# Substitution by substitution: a minibinder for a PIN domain-containing protein

The target is a PIN domain-containing protein from Pseudomonadota.

Target sequence: MADTRVVDTNVLIVASAADECSLFDEDATPVQEKQYRDKVLAWVHAFEKDVERRVVLDWDWHICTEYRKKLTEQDYGWLVMMRKHDHGQVEWVGIEVDDNGHALLPDELSAAISDLEDRKMVAAVLAARADGHDCTLVNACDTDWLDCAAALDKAQVDTEHLIEHEWLRPRWASKKARKRRA

Starting minibinder sequence: MEELSSAEYFDEMREFFKLAKKVAETKGMSKKERRALFSIVEAMFRGEHRERIRDLLESLLKQ

Co-folded model of the target and the binder:
Amino acid sequence: MADTRVVDTNVLIVASAADECSLFDEDATPVQEKQYRDKVLAWVHAFEKDVERRVVLDWDWHICTEYRKKLTEQDYGWLVMMRKHDHGQVEWVGIEVDDNGHALLPDELSAAISDLEDRKMVAAVLAARADGHDCTLVNACDTDWLDCAAALDKAQVDTEHLIEHEWLRPRWASKKARKRRA
Amino acid sequence: MEELSSAEYFDEMREFFKLAKKVAETKGMSKKERRALFSIVEAMFRGEHRERIRDLLESLLKQ
């Protein structure tokens, strides 16, 4: 049994935006507060150094394709994923996709996850668990994971929100207030 | 270790994983067999045995 993480791309983007050597503009993420970006960077740095924690990637390259689209070779988040691979710290899984390339999930999860691109992250968690591993979905700034939290809990998909109470939940509450006015 | 850019490195590994997937589908491999195949391919790629990976996968297709 390995200790594994599916890392939502937004974690790597926020960490890269905090890294002074990165090409990311600080405006590339909604996390405007330096202290919160730094907290995400610290987590990614600790993850990189922890040889016992593995990143989950799928062998059909759906997750890596998203990382490649959103990150450059000079971004710290990309470099961490390369180092995890180079050191044998990747847990490779299989995920099934539909004809449009969106990951297949049990019906209740599919119904709860409105962003089709988010489904591959949940599918990867389920695949890692089916292979007998502990797996946690890691998030920095995507409030959609709070929208579907009840369905994730029911499916026993563990989540870790790196800036949950100081940033994510206030942002989520603000979005819900705006939607009620609309 | 021959130094490709990190993007080139992952692109090359992706091509081997595509071939491994083709083998697994063609041979009707079980989930356990697919996991074993991908693990071997990944390990050989980290060990820089790229030409041997291709030979292995093509041999499996011909059986």

All structures here are predicted, and every outcome comes from scoring those predicted interfaces, so nothing has been measured.

## 1. How does lysine compare with arginine at position 35?

Prediction: p.Arg35Lys, in the binder's second helix, ranks higher than the starting design.

The original arginine forms salt bridges with the target's Glu91 and Asp131. Lysine keeps these, packs against the target's Trp59 and Asp131, and donates a hydrogen bond to the backbone of Trp92. Elsewhere, binder Glu42 gains a hydrogen bond to target His85. Both side chains are positive, so the advantage probably lies in fit: lysine's compact tip may reach the acids and the backbone together more easily than arginine's broad, flat one. This variant becomes the current lead.

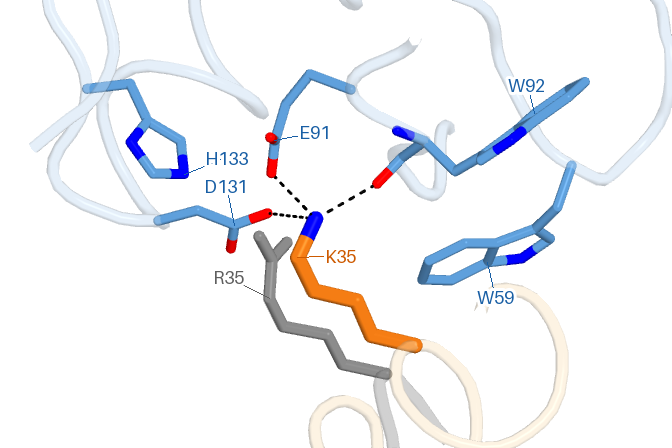
The p.Arg35Lys substitution, with the old side chain in gray, the new one in orange, and target residues Trp59, Glu91, Trp92 and Asp131 in blue. The close-ups each come from a single predicted structure, whose polar contacts are dashed; only those that persist from model to model count as bonds in the text.

## 2. What does a negative charge do at position 7?

Prediction: With p.Ala7Glu, near the start of the first helix, the variant is inferior to the current lead by the score.

Binder Ala7 rests against Glu73 in a target loop and hydrogen-bonds to it through the backbone. Glutamate trades those contacts for a salt bridge with target Arg68, while bringing its negative charge close to Glu73. The repulsion and lost contacts seem to cost more than the new bridge returns. Alanine stays.

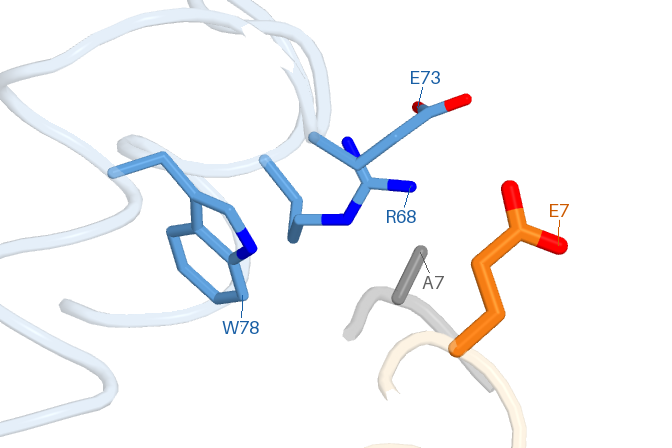
The p.Ala7Glu substitution beside target residues Arg68, Glu73 and Trp78.

## 3. What happens with tryptophan at position 17?

Prediction: p.Phe17Trp ranks far lower than the current lead.

In the binder's first helix, Phe17 nestles among the target's Trp59, Trp61 and Trp92, an aromatic patch that suits a flat, nonpolar ring. With tryptophan, the binder can no longer be placed reliably on the target, so there are no new contacts to inspect. The larger ring system may simply not fit. Phe17 is retained.

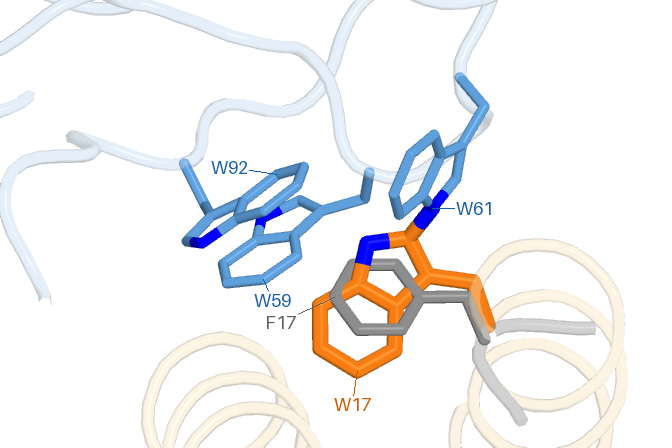
The p.Phe17Trp substitution among target residues Trp59, Trp61 and Trp92.

## 4. How does valine fare at position 34?

Prediction: p.Arg34Val, in the second helix, leaves the ranking about level with the current lead.

Binder Arg34 packs against target Trp59, and valine does the same. Since a short, neutral side chain serves about as well as a long, charged one, the positive charge appears to contribute little here. The lead keeps its arginine.

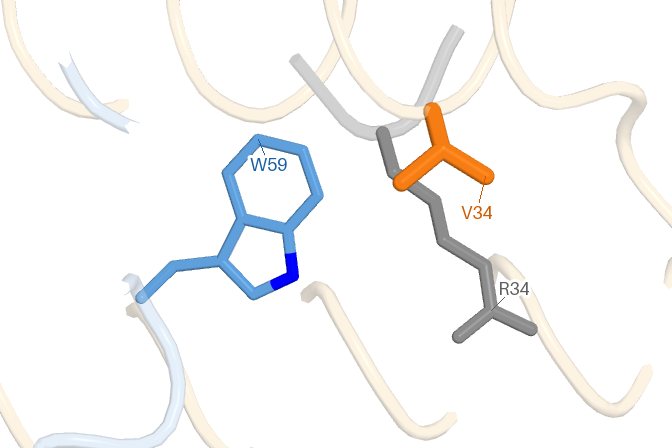
The p.Arg34Val substitution next to target Trp59.

## 5. How does tyrosine compare with methionine at position 13?

Prediction: The p.Met13Tyr variant is far inferior to the current lead by the score.

Met13 extends from the binder's first helix to touch the target's Trp61, His85 and Trp92. Methionine is slender and flexible, able to bend into the space between rings. The tyrosine variant yields no dependable model of the complex, perhaps because a rigid ring with a polar tip cannot follow the same path. Methionine remains.

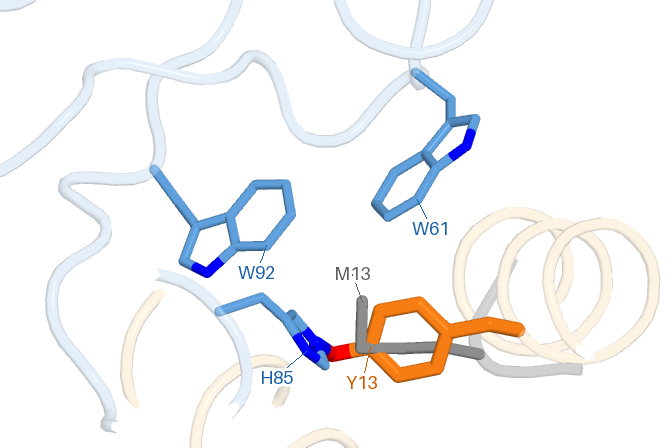
The p.Met13Tyr substitution with target residues Trp61, His85 and Trp92.

## 6. What does methionine do at position 17?

Prediction: p.Phe17Met places the variant far lower than the current lead.

Methionine keeps this binder position hydrophobic but removes the ring that lies against the target's Trp59, Trp61 and Trp92. As with tryptophan, the binder's placement becomes uncertain. With both a larger aromatic and a flexible nonaromatic side chain faring poorly, the site seems to select for phenylalanine's particular size and shape. The lead is unchanged.

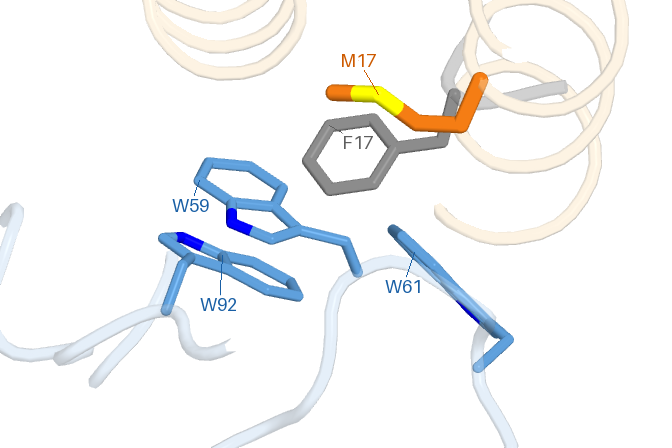
The p.Phe17Met substitution and the target's Trp59, Trp61 and Trp92.

## 7. What follows from a nonpolar side chain at position 42?

Prediction: By the score, p.Glu42Leu is far inferior to the current lead.

Glu42, in the binder's second helix, packs against the target's His85 and Trp92 and hydrogen-bonds to both. Leucine could offer packing, but its side chain cannot form hydrogen bonds, and the variant has no trustworthy bound arrangement. Histidine and tryptophan rings carry polar nitrogens, and these plausibly need a polar partner here. The substitution is dropped.

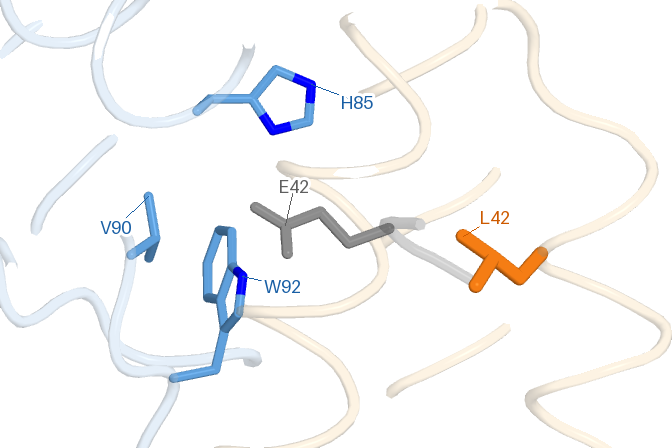
The p.Glu42Leu variant laid onto the earlier design's pose, with target residues His85, Val90 and Trp92.

## 8. What does an added hydroxyl do at position 38?

Prediction: p.Phe38Tyr, in the second helix, ranks lower than the current lead.

Either ring packs against target Trp59, and tyrosine's hydroxyl finds no hydrogen bond with the target. Meanwhile, binder Lys35 loses its packing against target Asp131, and binder Glu42 loses its hydrogen bond to target His85. Accommodating the hydroxyl may nudge the helix enough to disturb these neighbors. Phenylalanine stays.

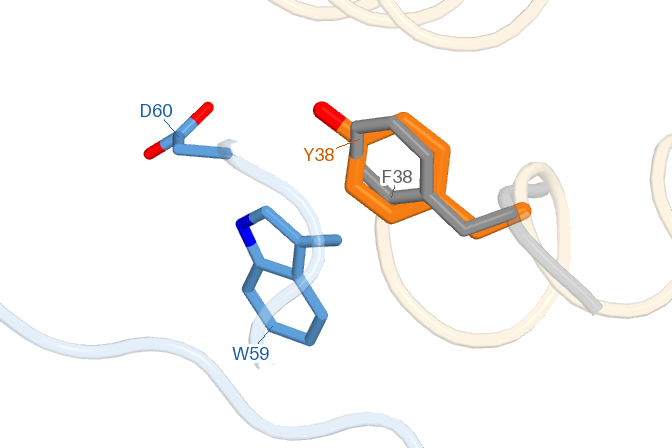
The p.Phe38Tyr substitution near target residues Trp59 and Asp60.

## 9. How does histidine compare with arginine at position 14?

Prediction: p.Arg14His, in the first helix, is superior to the current lead by the score.

Both side chains pack against target Trp61, and binder Ala7 actually loses its backbone hydrogen bond to target Glu73 in this model. The contacts therefore do not explain the gain. One possibility is that a compact ring settles against tryptophan more readily than a long, mobile arginine. His14 joins Lys35 in the current lead.

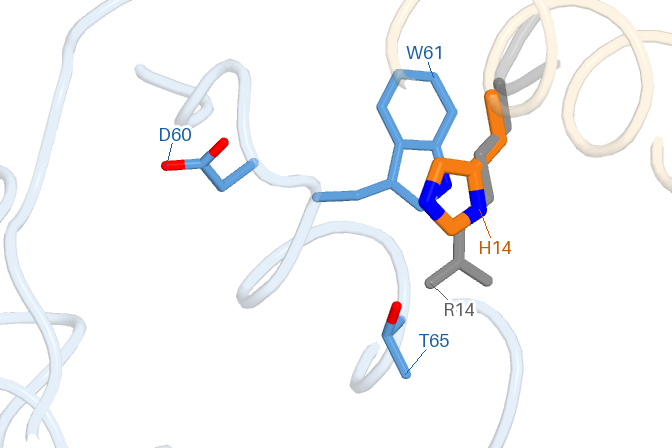
The p.Arg14His substitution beside target residues Asp60, Trp61 and Thr65.

## 10. What happens without a side chain at position 46?

Prediction: The p.Arg46Gly variant ranks far lower than the current lead.

Arg46, in the binder's second helix, lies against His85 and Asp86 on a target helix. Glycine makes no lasting contact with the target. Farther away, binder Lys35 loses its hydrogen bond to the target's Trp92 backbone and its packing against Asp131. Glycine both removes contact surface and tends to destabilize helices, and either effect could loosen this side of the interface. It is not carried forward.

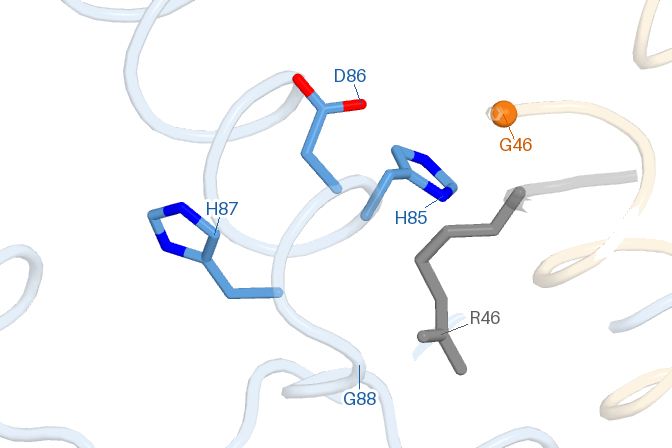
The p.Arg46Gly substitution with target residues His85, Asp86, His87 and Gly88.

## 11. What does an aromatic ring do at position 46?

Prediction: With p.Arg46Phe, the variant ranks higher than the current lead.

Phenylalanine preserves arginine's packing against the target's His85 and Asp86 and also reaches Met82. In the binder's first helix, Phe10 gains contact with target Arg68, while Tyr9 loses contact with Met82. Taken with the glycine result, this suggests that position 46 needs bulk to cover the target helix and can do without a positive charge. The current lead now carries His14, Lys35 and Phe46.

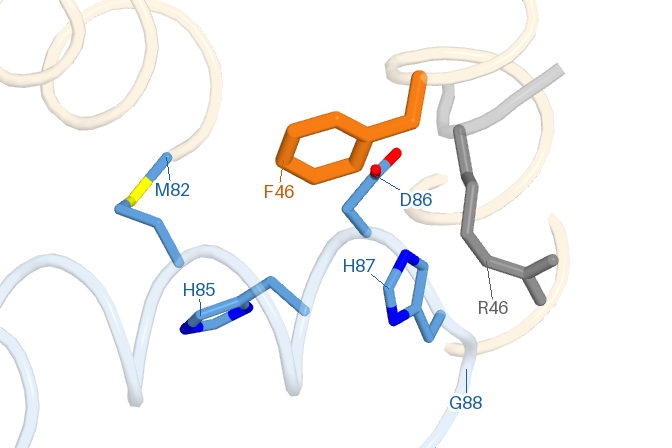
The p.Arg46Phe substitution alongside target residues Met82, His85 and Asp86.

## 12. How does arginine fare at position 35 in this background?

Prediction: p.Lys35Arg, which restores the starting residue, is far inferior to the current lead by the score.

Binder Lys35 bridges to the target's Glu91 and Asp131, packs against Trp59 and Asp131, and hydrogen-bonds to the Trp92 backbone. With arginine, no convincing complex emerges. The direction agrees with the first variant, but the gap is wider. Arginine did form salt bridges in the starting design, so its effect may depend on the changes since made at binder positions 14 and 46. Lysine is kept.

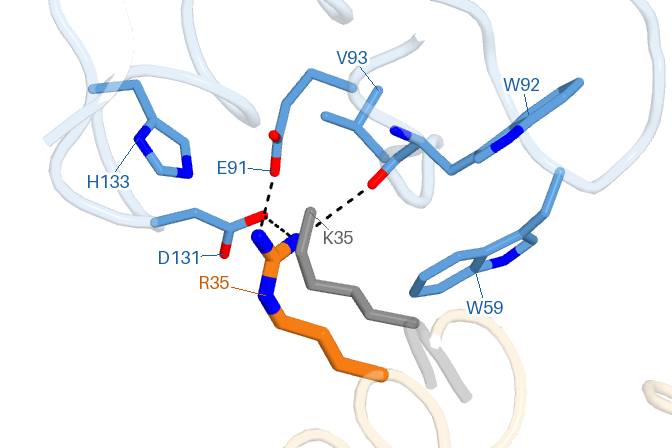
The p.Lys35Arg substitution with target residues Trp59, Glu91, Trp92 and Asp131.

## 13. What do four substitutions in the second helix do together?

Prediction: The combination of p.Lys31Tyr, p.Glu42Asp, p.Met44Leu and p.Phe46Arg is superior to the current lead by the score.

At binder position 31, a salt bridge with target Asp131 gives way to a tyrosine that packs against Trp59 and Gly94 and hydrogen-bonds to the Gly94 backbone. The shorter Asp42 keeps glutamate's packing and hydrogen bond with target Trp92 but no longer reaches His85. Neither methionine nor leucine at position 44 makes consistent contact with the target.

Back at position 46, arginine touches the target's His85, Asp86 and Gly88, giving up phenylalanine's contact with Met82. Elsewhere, binder Met13 gains packing against target Trp92, and binder Phe10 loses it against target Arg68. Because the substitutions arrive together, none can take the credit alone. All four pass into the current lead.

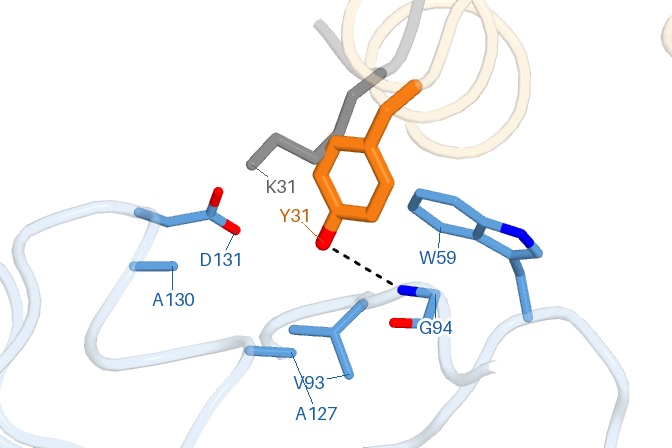
The p.Lys31Tyr substitution with target residues Trp59, Val93, Gly94 and Asp131.

## 14. How does asparagine compare with tyrosine at position 31?

Prediction: p.Tyr31Asn ranks about the same as the current lead.

Asparagine still touches target Trp59 but loses tyrosine's packing and hydrogen bond at Gly94. Those contacts therefore seem dispensable, which cautions against crediting them for the previous gain. Tyr31 stays in the lead.

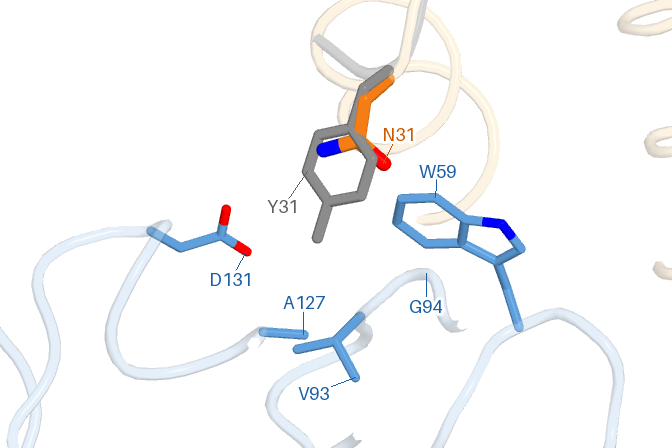
The p.Tyr31Asn substitution near target residues Trp59, Val93 and Gly94.

## 15. What does threonine do at position 7?

Prediction: By the score, p.Ala7Thr is roughly equal to the current lead.

In the lead's model, binder Ala7 packs against target Glu73 and again makes its backbone hydrogen bond there. Threonine keeps that bond, adds another to Glu73, and packs against target Arg68 instead. Being small and neutral, it avoids the likely repulsion that glutamate meets, though its extra hydrogen bond brings no clear benefit. Alanine is retained.

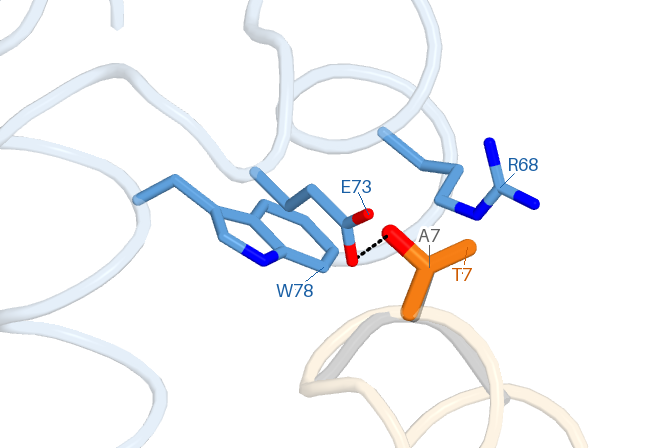
The p.Ala7Thr substitution beside target residues Arg68, Glu73 and Trp78.

## What does this target want from a binder?

The best design overall is variant 13, which ranks far higher than the start and has a confidently predicted interface. It carries p.Arg14His, p.Lys31Tyr, p.Arg35Lys, p.Glu42Asp and p.Met44Leu, with position 46 back at its original arginine.

Final minibinder sequence: MEELSSAEYFDEMHEFFKLAKKVAETKGMSYKERKALFSIVDALFRGEHRERIRDLLESLLKQ

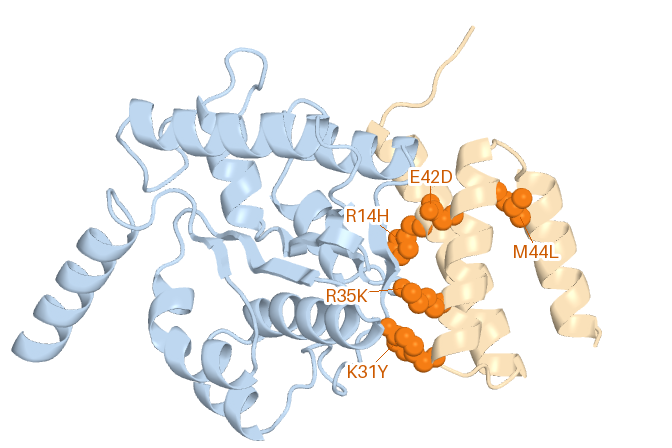
The whole final complex, with the target in pale blue, the binder in pale orange, and side chains that differ from the start as orange spheres.

The predictions favor a closely fitted hydrophobic center against the target's Trp59, Trp61, His85 and Trp92. On the binder, that means flexible methionine at 13 and phenylalanine at 17 and 38. Histidine is preferred to arginine at 14, and in the final model it also hydrogen-bonds to target Trp61. Binder Phe10 extends this center toward the target's Trp78 and Met82, while Asp11 and Lys21 form salt bridges with the target's Arg68 and Asp60, respectively, though these three binder positions go untested.

Around that center, the models favor lysine at binder position 35, facing the target's Glu91 and Asp131. They also favor a hydrogen-bond acceptor such as aspartate or glutamate at 42, facing Trp92, and a large side chain such as phenylalanine or arginine at 46, covering His85 and Asp86. Position 7 suits a small, neutral residue, while 31 and 34 appear more tolerant.

The predictions argue most strongly against reshaping binder positions 13 and 17, returning to arginine at 35, or placing leucine at 42 or glycine at 46. They also disfavor a hydroxyl on the ring at 38 and a negative charge at 7, next to the target's Glu73.